A binder at this site on a PIN domain-containing protein from Zooshikellaceae had to cover exposed hydrophobic side chains, including a tryptophan, set among lysines and arginines. Burying nonpolar surface is generally favorable, but the neighboring charges must either stay in water or find polar partners.

Target sequence: MFGLDTNVLVRYIAQDDPKQSKIATELIETKLSDDVPGYITAIAVVEVFWVLKRSYKVEKENLIDILSKLLTTKKFVIENHREVWRALRVYQKGNGDFSDALIATLCLNNDCAAVYTFDKKACSVGMTRLDK

Starting nanobody (VHH) sequence: QVQLVESGGGLVQAGGSLRLSCAASGSLDDLIAMGWYRQAPGKQRELVAVITDFDVTNYADSVEGRSTISSDNAKNTVYLQLSSLKPEDTAVYYCNAVFLDDSTASGTTDYWGQGTQVTVSS

Predicted starting complex, target first:
């Protein structure tokens, strides 16, 4: 099993660097399999989301498209897959950011009664605002 | 226990169309995606199409532009419409369902239907 860093995933998804995107594609499509998967951390998923949103200006609907395909790729093993998937559902329905949805999901799955924030938009993804 | 029941396979002439259906039953709370795979004789099982519970679709290059996957969530059923059928589309088509499963190393579990034969005559 091999770990995949954020930049390898971004090159594979975006196909925007002729050399590095070709190398990433060769790794993922020819060297990874169901028996020899790529491991993706929850942090790397958040970083992929952030890079696509901020640097590539990908809209919310397309971010959900990309992430749901990533999370259903059989060659990939996702750290905290259940929490990451729930965070994507919460992100779809809310007005907050995906990273806030994931923080909230991870906290709630660890028996937290609430997840506190100063960010008003994070309330739509399951957090509780401290400074009202 | 999850069960998948495919239907709609059969013999079709080249250039024709087919609609496959797959009905899922059992406990479906952790279902994240359903899809279709196919296996031709002497070849590996390959993806045809997948639809996530966000209604996001993905298609294999070999069927892109002539296939449509859709879902009826009220009936827990997924449909694959294939058009402009070619002899190379001849295969056993398998329904697949992907579930979240914390007990596995991968974090997911797959369920498979029994398969339905599609034969495209020239």
């Amino acid at each position: 099993m091999f770990g995949l860093d954020t930049n390898v995933l971004v090159r594979y998804i975006a196909q925007d660097d002729p050399k590095q995107s070709k190398i990433a594609t060769e790794l993922i499509e020819t060297k990874l399999s169901d028996d020899v998967p790529g491991y993706i951390t929850a942090i790397a998923v958040v970083e992929v989301f952030w890079v696509l949103k901020r640097s590539y200006k990908v809209e919310k609907e397309n971010l959900i498209d990309i992430l749901s395909k990533l999370l259903t790729t059989k060659k990939f093993v996702i750290e905290n897959h259940r929490e990451v998937w729930r965070a994507l559902r919460v992100y779809q329905k809310g007005n907050g950011d995906f990273s806030d949805a994931l923080i909230a999901t991870l906290c709630l799955n660890n028996d937290c009664a609430a997840v506190y924030t100063f960010d008003k938009k994070a309330c739509s993804v399951g957090m509780t605002r401290l400074d009202k | 226990q999850v069960q998948l029941v495919e239907s709609g396979g059969g013999l079709v002439q080249a250039g024709g169309s087919l609609r496959l259906s797959c009905a899922a039953s059992g406990s479906l709370d952790d279902l994240i995606a359903m899809g279709w795979y196919r296996q031709a004789p002497g070849k590996q099982r390959e993806l045809v199409a997948v639809i996530t519970d966000f209604d996001v679709t993905n298609y294999a290059d070999s069927v892109e532009g002539r296939s449509t996957i859709s879902s009826d969530n009220a009936k827990n059923t997924v449909y694959l419409q294939l058009s402009s059928l070619k002899p190379e589309d001849t295969a056993v088509y398998y329904c697949n369902a992907v579930f979240l499963d914390d007990s596995t190393a991968s974090g997911t579990t797959d369920y498979w239907g029994q398969g339905t034969q599609v034969t495209v005559s020239s």

All structures and binding effects described here were predicted by computation, and none was measured in a laboratory. Residues are numbered sequentially along each chain, without an antibody numbering scheme. Each mutant was made from the incumbent, the best design up to that point, and compared with it.

## Leu100 to Tyr

The binder's Leu100, in the CDR3 loop, rested against the target's His81, Arg82 and Trp85. With tyrosine in its place, the mutant scored below the starting design and was dropped. No reliable binding pose emerged, possibly because the larger, more rigid ring did not fit where leucine had.

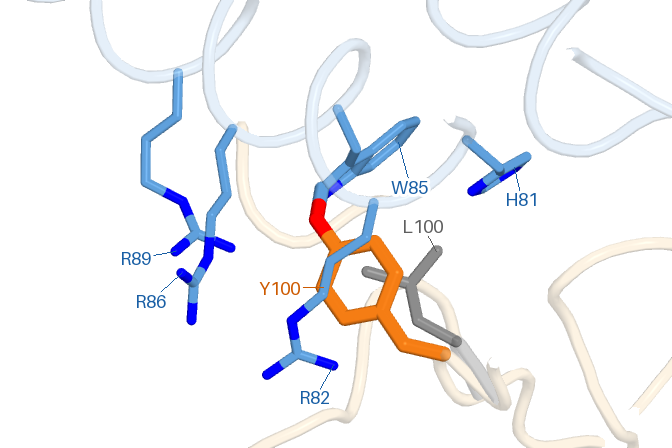
Leu100 to Tyr, with the old side chain in gray, the new one in orange, and target residues including His81, Arg82 and Trp85 in blue. Dashes in these pictures mark polar contacts in a single prediction; the discussion ignores those that don't recur across predictions.

## Asp53 to Thr

In the binder's CDR2, Asp53 lay against the target's Trp85 and formed a salt bridge with Arg89. Threonine here was predicted to boost binding, and this mutant became the incumbent. Thr53 gave up those interactions for hydrogen bonding to Arg89, involving both backbone and side chain. A small, neutral hydroxyl group may have satisfied the arginine while costing less to remove from water than a carboxylate.

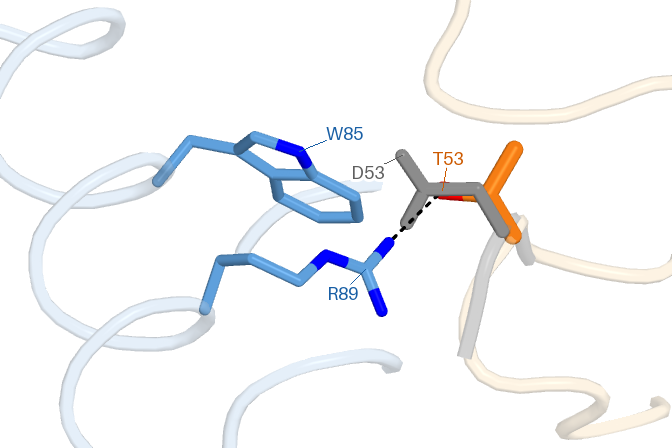
Asp53 to Thr beside the target's Trp85 and Arg89.

## Phe54 to His

Phe54, also in CDR2, sat among the target's Ile64, Ser68, Trp85, Leu88, Arg89 and Gln92. Its mutation to histidine was expected to reduce affinity sharply and was not kept. The complex could no longer be modelled with confidence, suggesting that a smaller, polar ring suited this largely hydrophobic patch poorly.

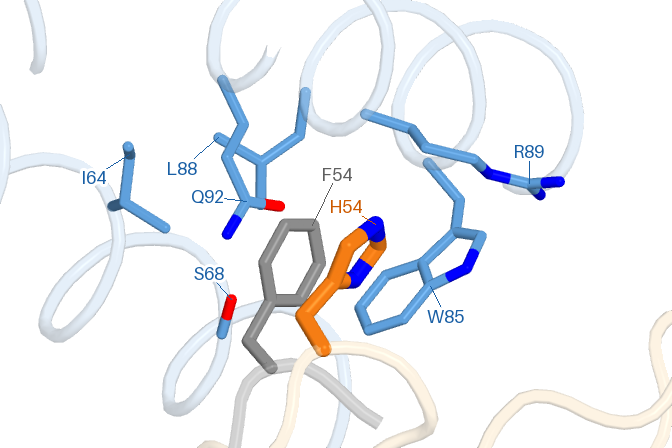
Phe54 to His among target residues including Ile64, Trp85 and Leu88.

## Asp102 to Trp

The binder's Asp102, in CDR3, lay against the target's Arg82 and paired with its charge. The tryptophan mutant scored far below the incumbent. Its placement on the target was uncertain, and either the loss of the salt bridge or the added bulk could have been responsible.

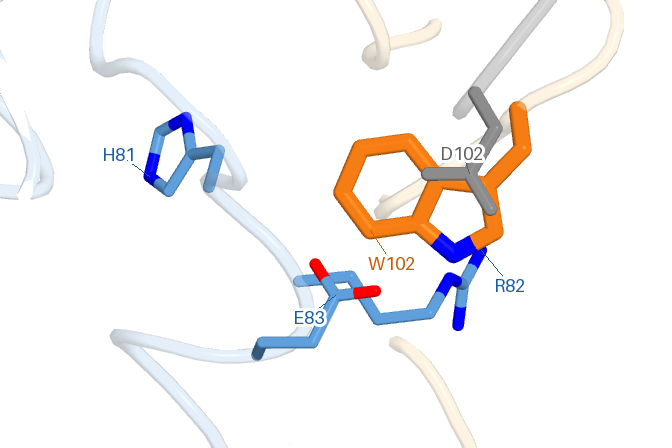
Asp102 to Trp, laid onto the incumbent's pose, near the target's His81, Arg82 and Glu83.

## Thr52 to Tyr

Thr52 in CDR2 contacted the target's Thr72. Replacing it with tyrosine was predicted to diminish binding, so threonine stayed.

Tyr52 touched Thr72 and also reached Trp85, but the nanobody shifted. Its Asp30 switched salt-bridge partners from the target's Arg82 to Arg86, which also picked up contacts with the binder's Leu100 and Asp102. Meanwhile, the binder's Ile32 left Thr72, and Thr53 lost the backbone hydrogen bond to Arg89. The ring apparently made room for itself by displacing interactions worth more than the new ones.

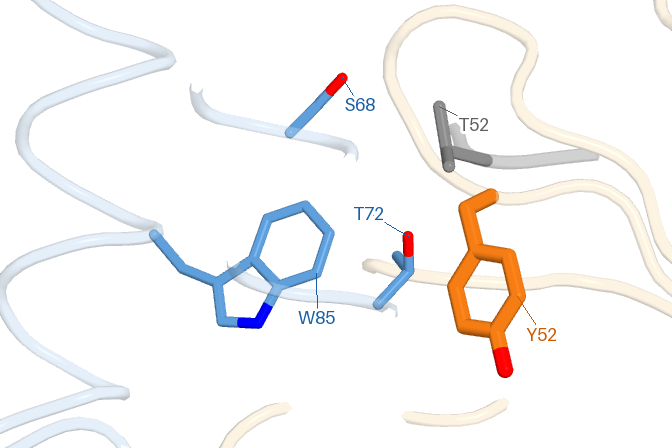
Thr52 to Tyr with the target's Ser68, Thr72 and Trp85.

## Phe54 to Ala

Alanine removed the CDR2 ring that had nestled against the target's Ile64, Trp85, Leu88 and their neighbors. A large reduction in affinity was expected, and the incumbent stood. No dependable pose was found. Taken with the histidine mutant, this suggested that the patch needed both the size and the hydrophobicity of phenylalanine.

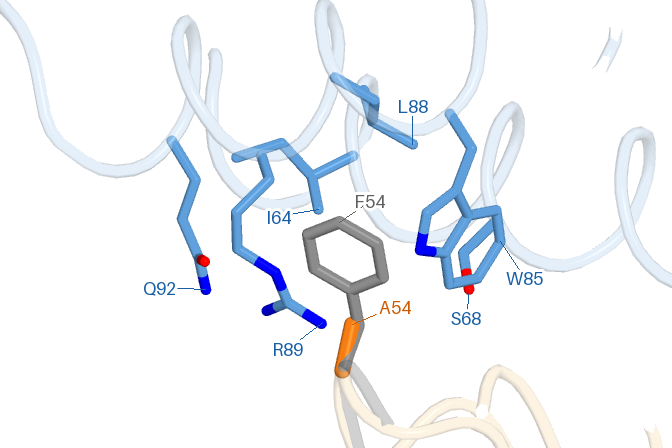
Phe54 to Ala, laid onto the incumbent's pose, with target residues including Ile64, Trp85 and Leu88.

## Asp102 to Glu

This mutation kept the negative charge with which the binder's Asp102 met the target's Arg82, but lengthened the side chain by one methylene group. The mutant scored far below the incumbent and had no convincing pose. Since glutamate and tryptophan both fared badly, the position probably depended on the short reach of aspartate as well as its charge.

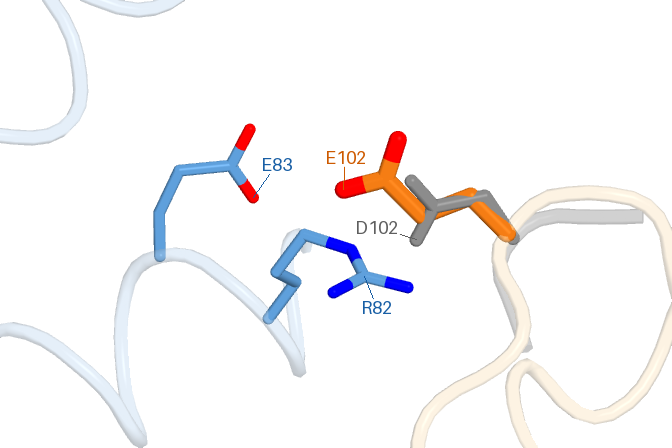
Asp102 to Glu, overlaid on the incumbent's pose, beside the target's Arg82 and Glu83.

## Leu100 to Tyr, with Thr53

Tyrosine again replaced the CDR3 leucine that touched the target's His81, Arg82 and Trp85, this time in a binder carrying Thr53. The mutation was predicted to diminish binding greatly and was discarded. The pose was again unreliable, so the change in CDR2 had apparently done nothing to accommodate a ring here.

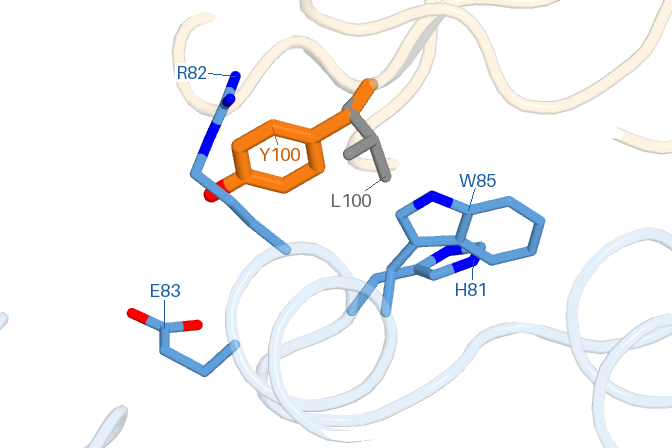
Leu100 to Tyr, overlaid on the incumbent's pose, with the target's His81, Arg82, Glu83 and Trp85.

## Thr53 to Asn

The binder's Thr53, hydrogen-bonded to the target's Arg89, was exchanged for asparagine, another neutral polar residue. This mutant scored far below the incumbent and could not be placed with confidence. Removing the original aspartate's charge was therefore unlikely to be the whole advantage of threonine, whose branched shape or hydroxyl position may also have mattered.

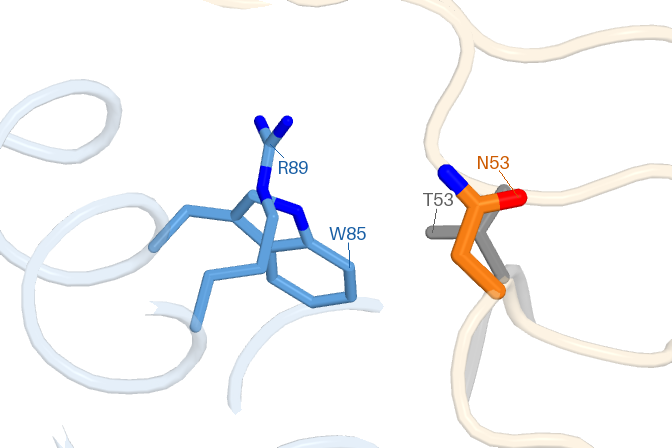
Thr53 to Asn next to the target's Trp85 and Arg89.

## Asp101 to Arg

Asp101 in CDR3 only grazed the target's Arg82. Reversing its charge with arginine was expected to reduce affinity severely, and aspartate was retained. The model gave no trustworthy pose. So slight a contact did not explain the loss, although repulsion from Arg82 or an altered loop shape might have caused it.

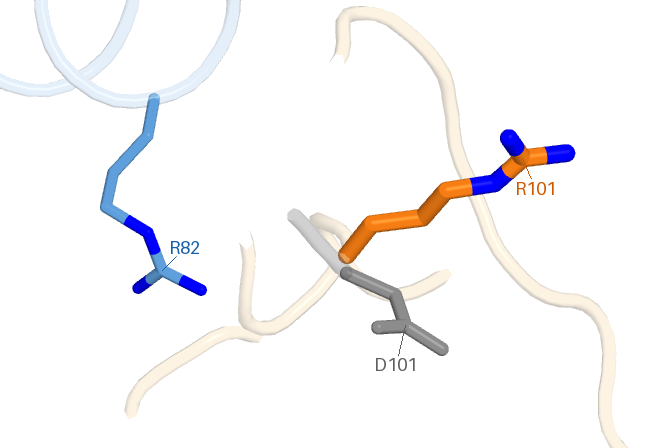
Asp101 to Arg near the target's Arg82.

## Ser106 to Lys

Further along CDR3, Ser106 brushed the target's Val77 and His81. The lysine mutant scored far above the incumbent and replaced it, carrying Thr53 forward.

Lys106 itself made only glancing contacts with the target's Asp34, Lys74, Val77 and His81. Elsewhere in the loop, the binder's Asn96 gained a hydrogen bond to Lys74, and its Thr108 settled against His81. The benefit may thus have come from better seating of CDR3, perhaps helped by attraction between the lysine and Asp34.

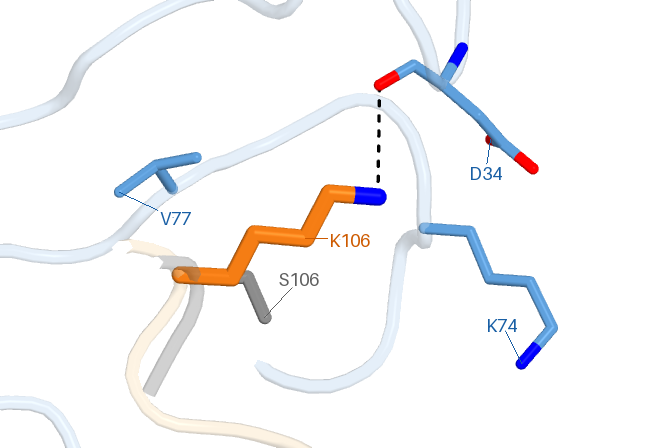
Ser106 to Lys with the target's Asp34, Lys74 and Val77.

## Thr109 to Val

Thr109 in CDR3 had no lasting contact with the target. Valine left predicted binding essentially unchanged and was not adopted. It made no steady contact either, which probably explained why exchanging a hydroxyl for a methyl group mattered so little.

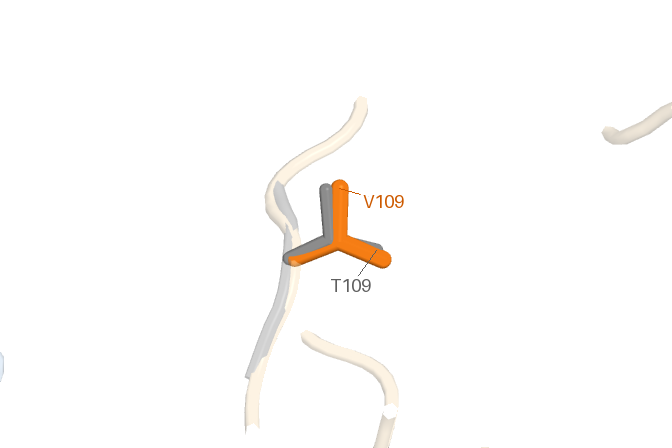
Thr109 to Val, with no target residue close enough to be drawn.

## Val98 to Met

Near the base of CDR3, Val98 just reached the target's Lys74. Methionine was expected to enhance affinity, and it joined Thr53 and Lys106 in the incumbent. Met98 packed against the target's Thr72, while the binder's framework Trp112 gained contact with Lys74. The longer, flexible side chain likely filled space that valine had left open.

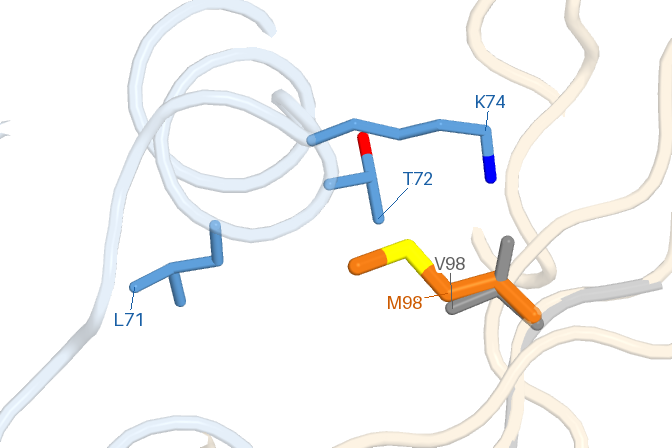
Val98 to Met beside the target's Leu71, Thr72 and Lys74.

## Leu100 to Trp

Tryptophan replaced the binder's Leu100, which still lay against the target's His81, Arg82 and Trp85. The mutant scored far below the incumbent and yielded no well-defined pose. Like the tyrosine mutants, it pointed to a space that accepted leucine but was too tight for a large aromatic group.

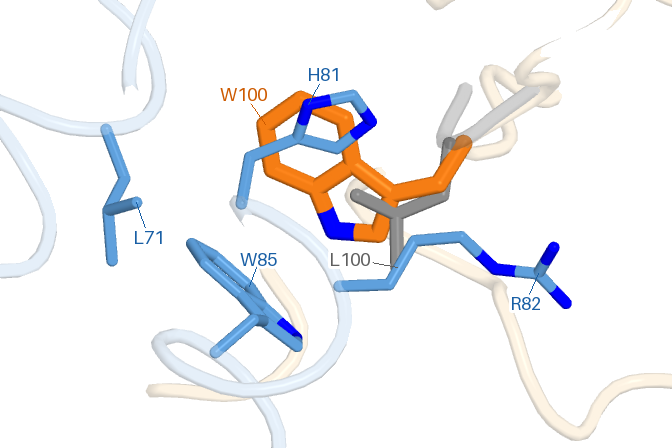
Leu100 to Trp among the target's Leu71, His81, Arg82 and Trp85.

## Thr53 to Lys

Lysine was substituted for the CDR2 threonine that hydrogen-bonded to the target's Arg89. Binding was predicted to diminish steeply, so the incumbent remained. Lys53 lost that hydrogen bonding and only skimmed the target's Trp85. A long, positive side chain was probably a poor neighbor for the arginine.

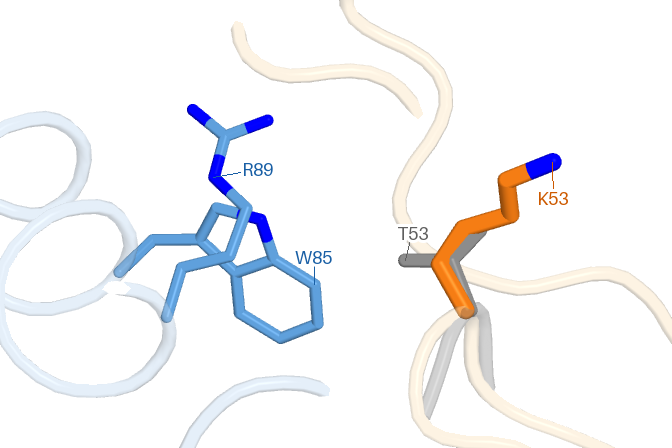
Thr53 to Lys near the target's Trp85 and Arg89.

## The resulting design

The best design combined Asp53 to Thr, Val98 to Met and Ser106 to Lys, and it scored far above the starting nanobody. Its interface was predicted with confidence. In this model, Lys106 packed against the target's Val77 and hydrogen-bonded to the backbone of Lys74.

Final sequence: QVQLVESGGGLVQAGGSLRLSCAASGSLDDLIAMGWYRQAPGKQRELVAVITTFDVTNYADSVEGRSTISSDNAKNTVYLQLSSLKPEDTAVYYCNAMFLDDSTAKGTTDYWGQGTQVTVSS

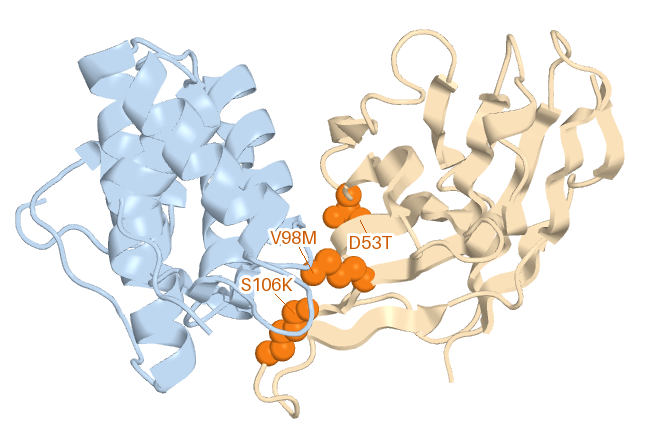
The whole final complex, with the target in pale blue, the binder in pale orange and the mutated side chains as orange spheres.

In the binder's CDR2, the predictions favored phenylalanine at 54 for the hydrophobic patch around the target's Trp85, threonine at 53 for hydrogen bonding to Arg89, and a compact residue at 52. In CDR3, they favored leucine at 100 against the target's His81 and Trp85, a short acid at 102 for Arg82, and a flexible nonpolar chain at 98 for Thr72. Lysine was preferred at 106, near the target's Lys74, which the binder's Tyr37, Asn96, Asp110 and Trp112 also engaged.

The predictions argued against large rings at binder positions 52, 100 and 102, histidine or alanine at 54, asparagine or lysine at 53, arginine at 101, and even glutamate at 102. Overall, they favored preserving the close fit of Phe54, Leu100 and Asp102 while extending lightly engaged CDR3 side chains toward the target's surface from Thr72 to Val77.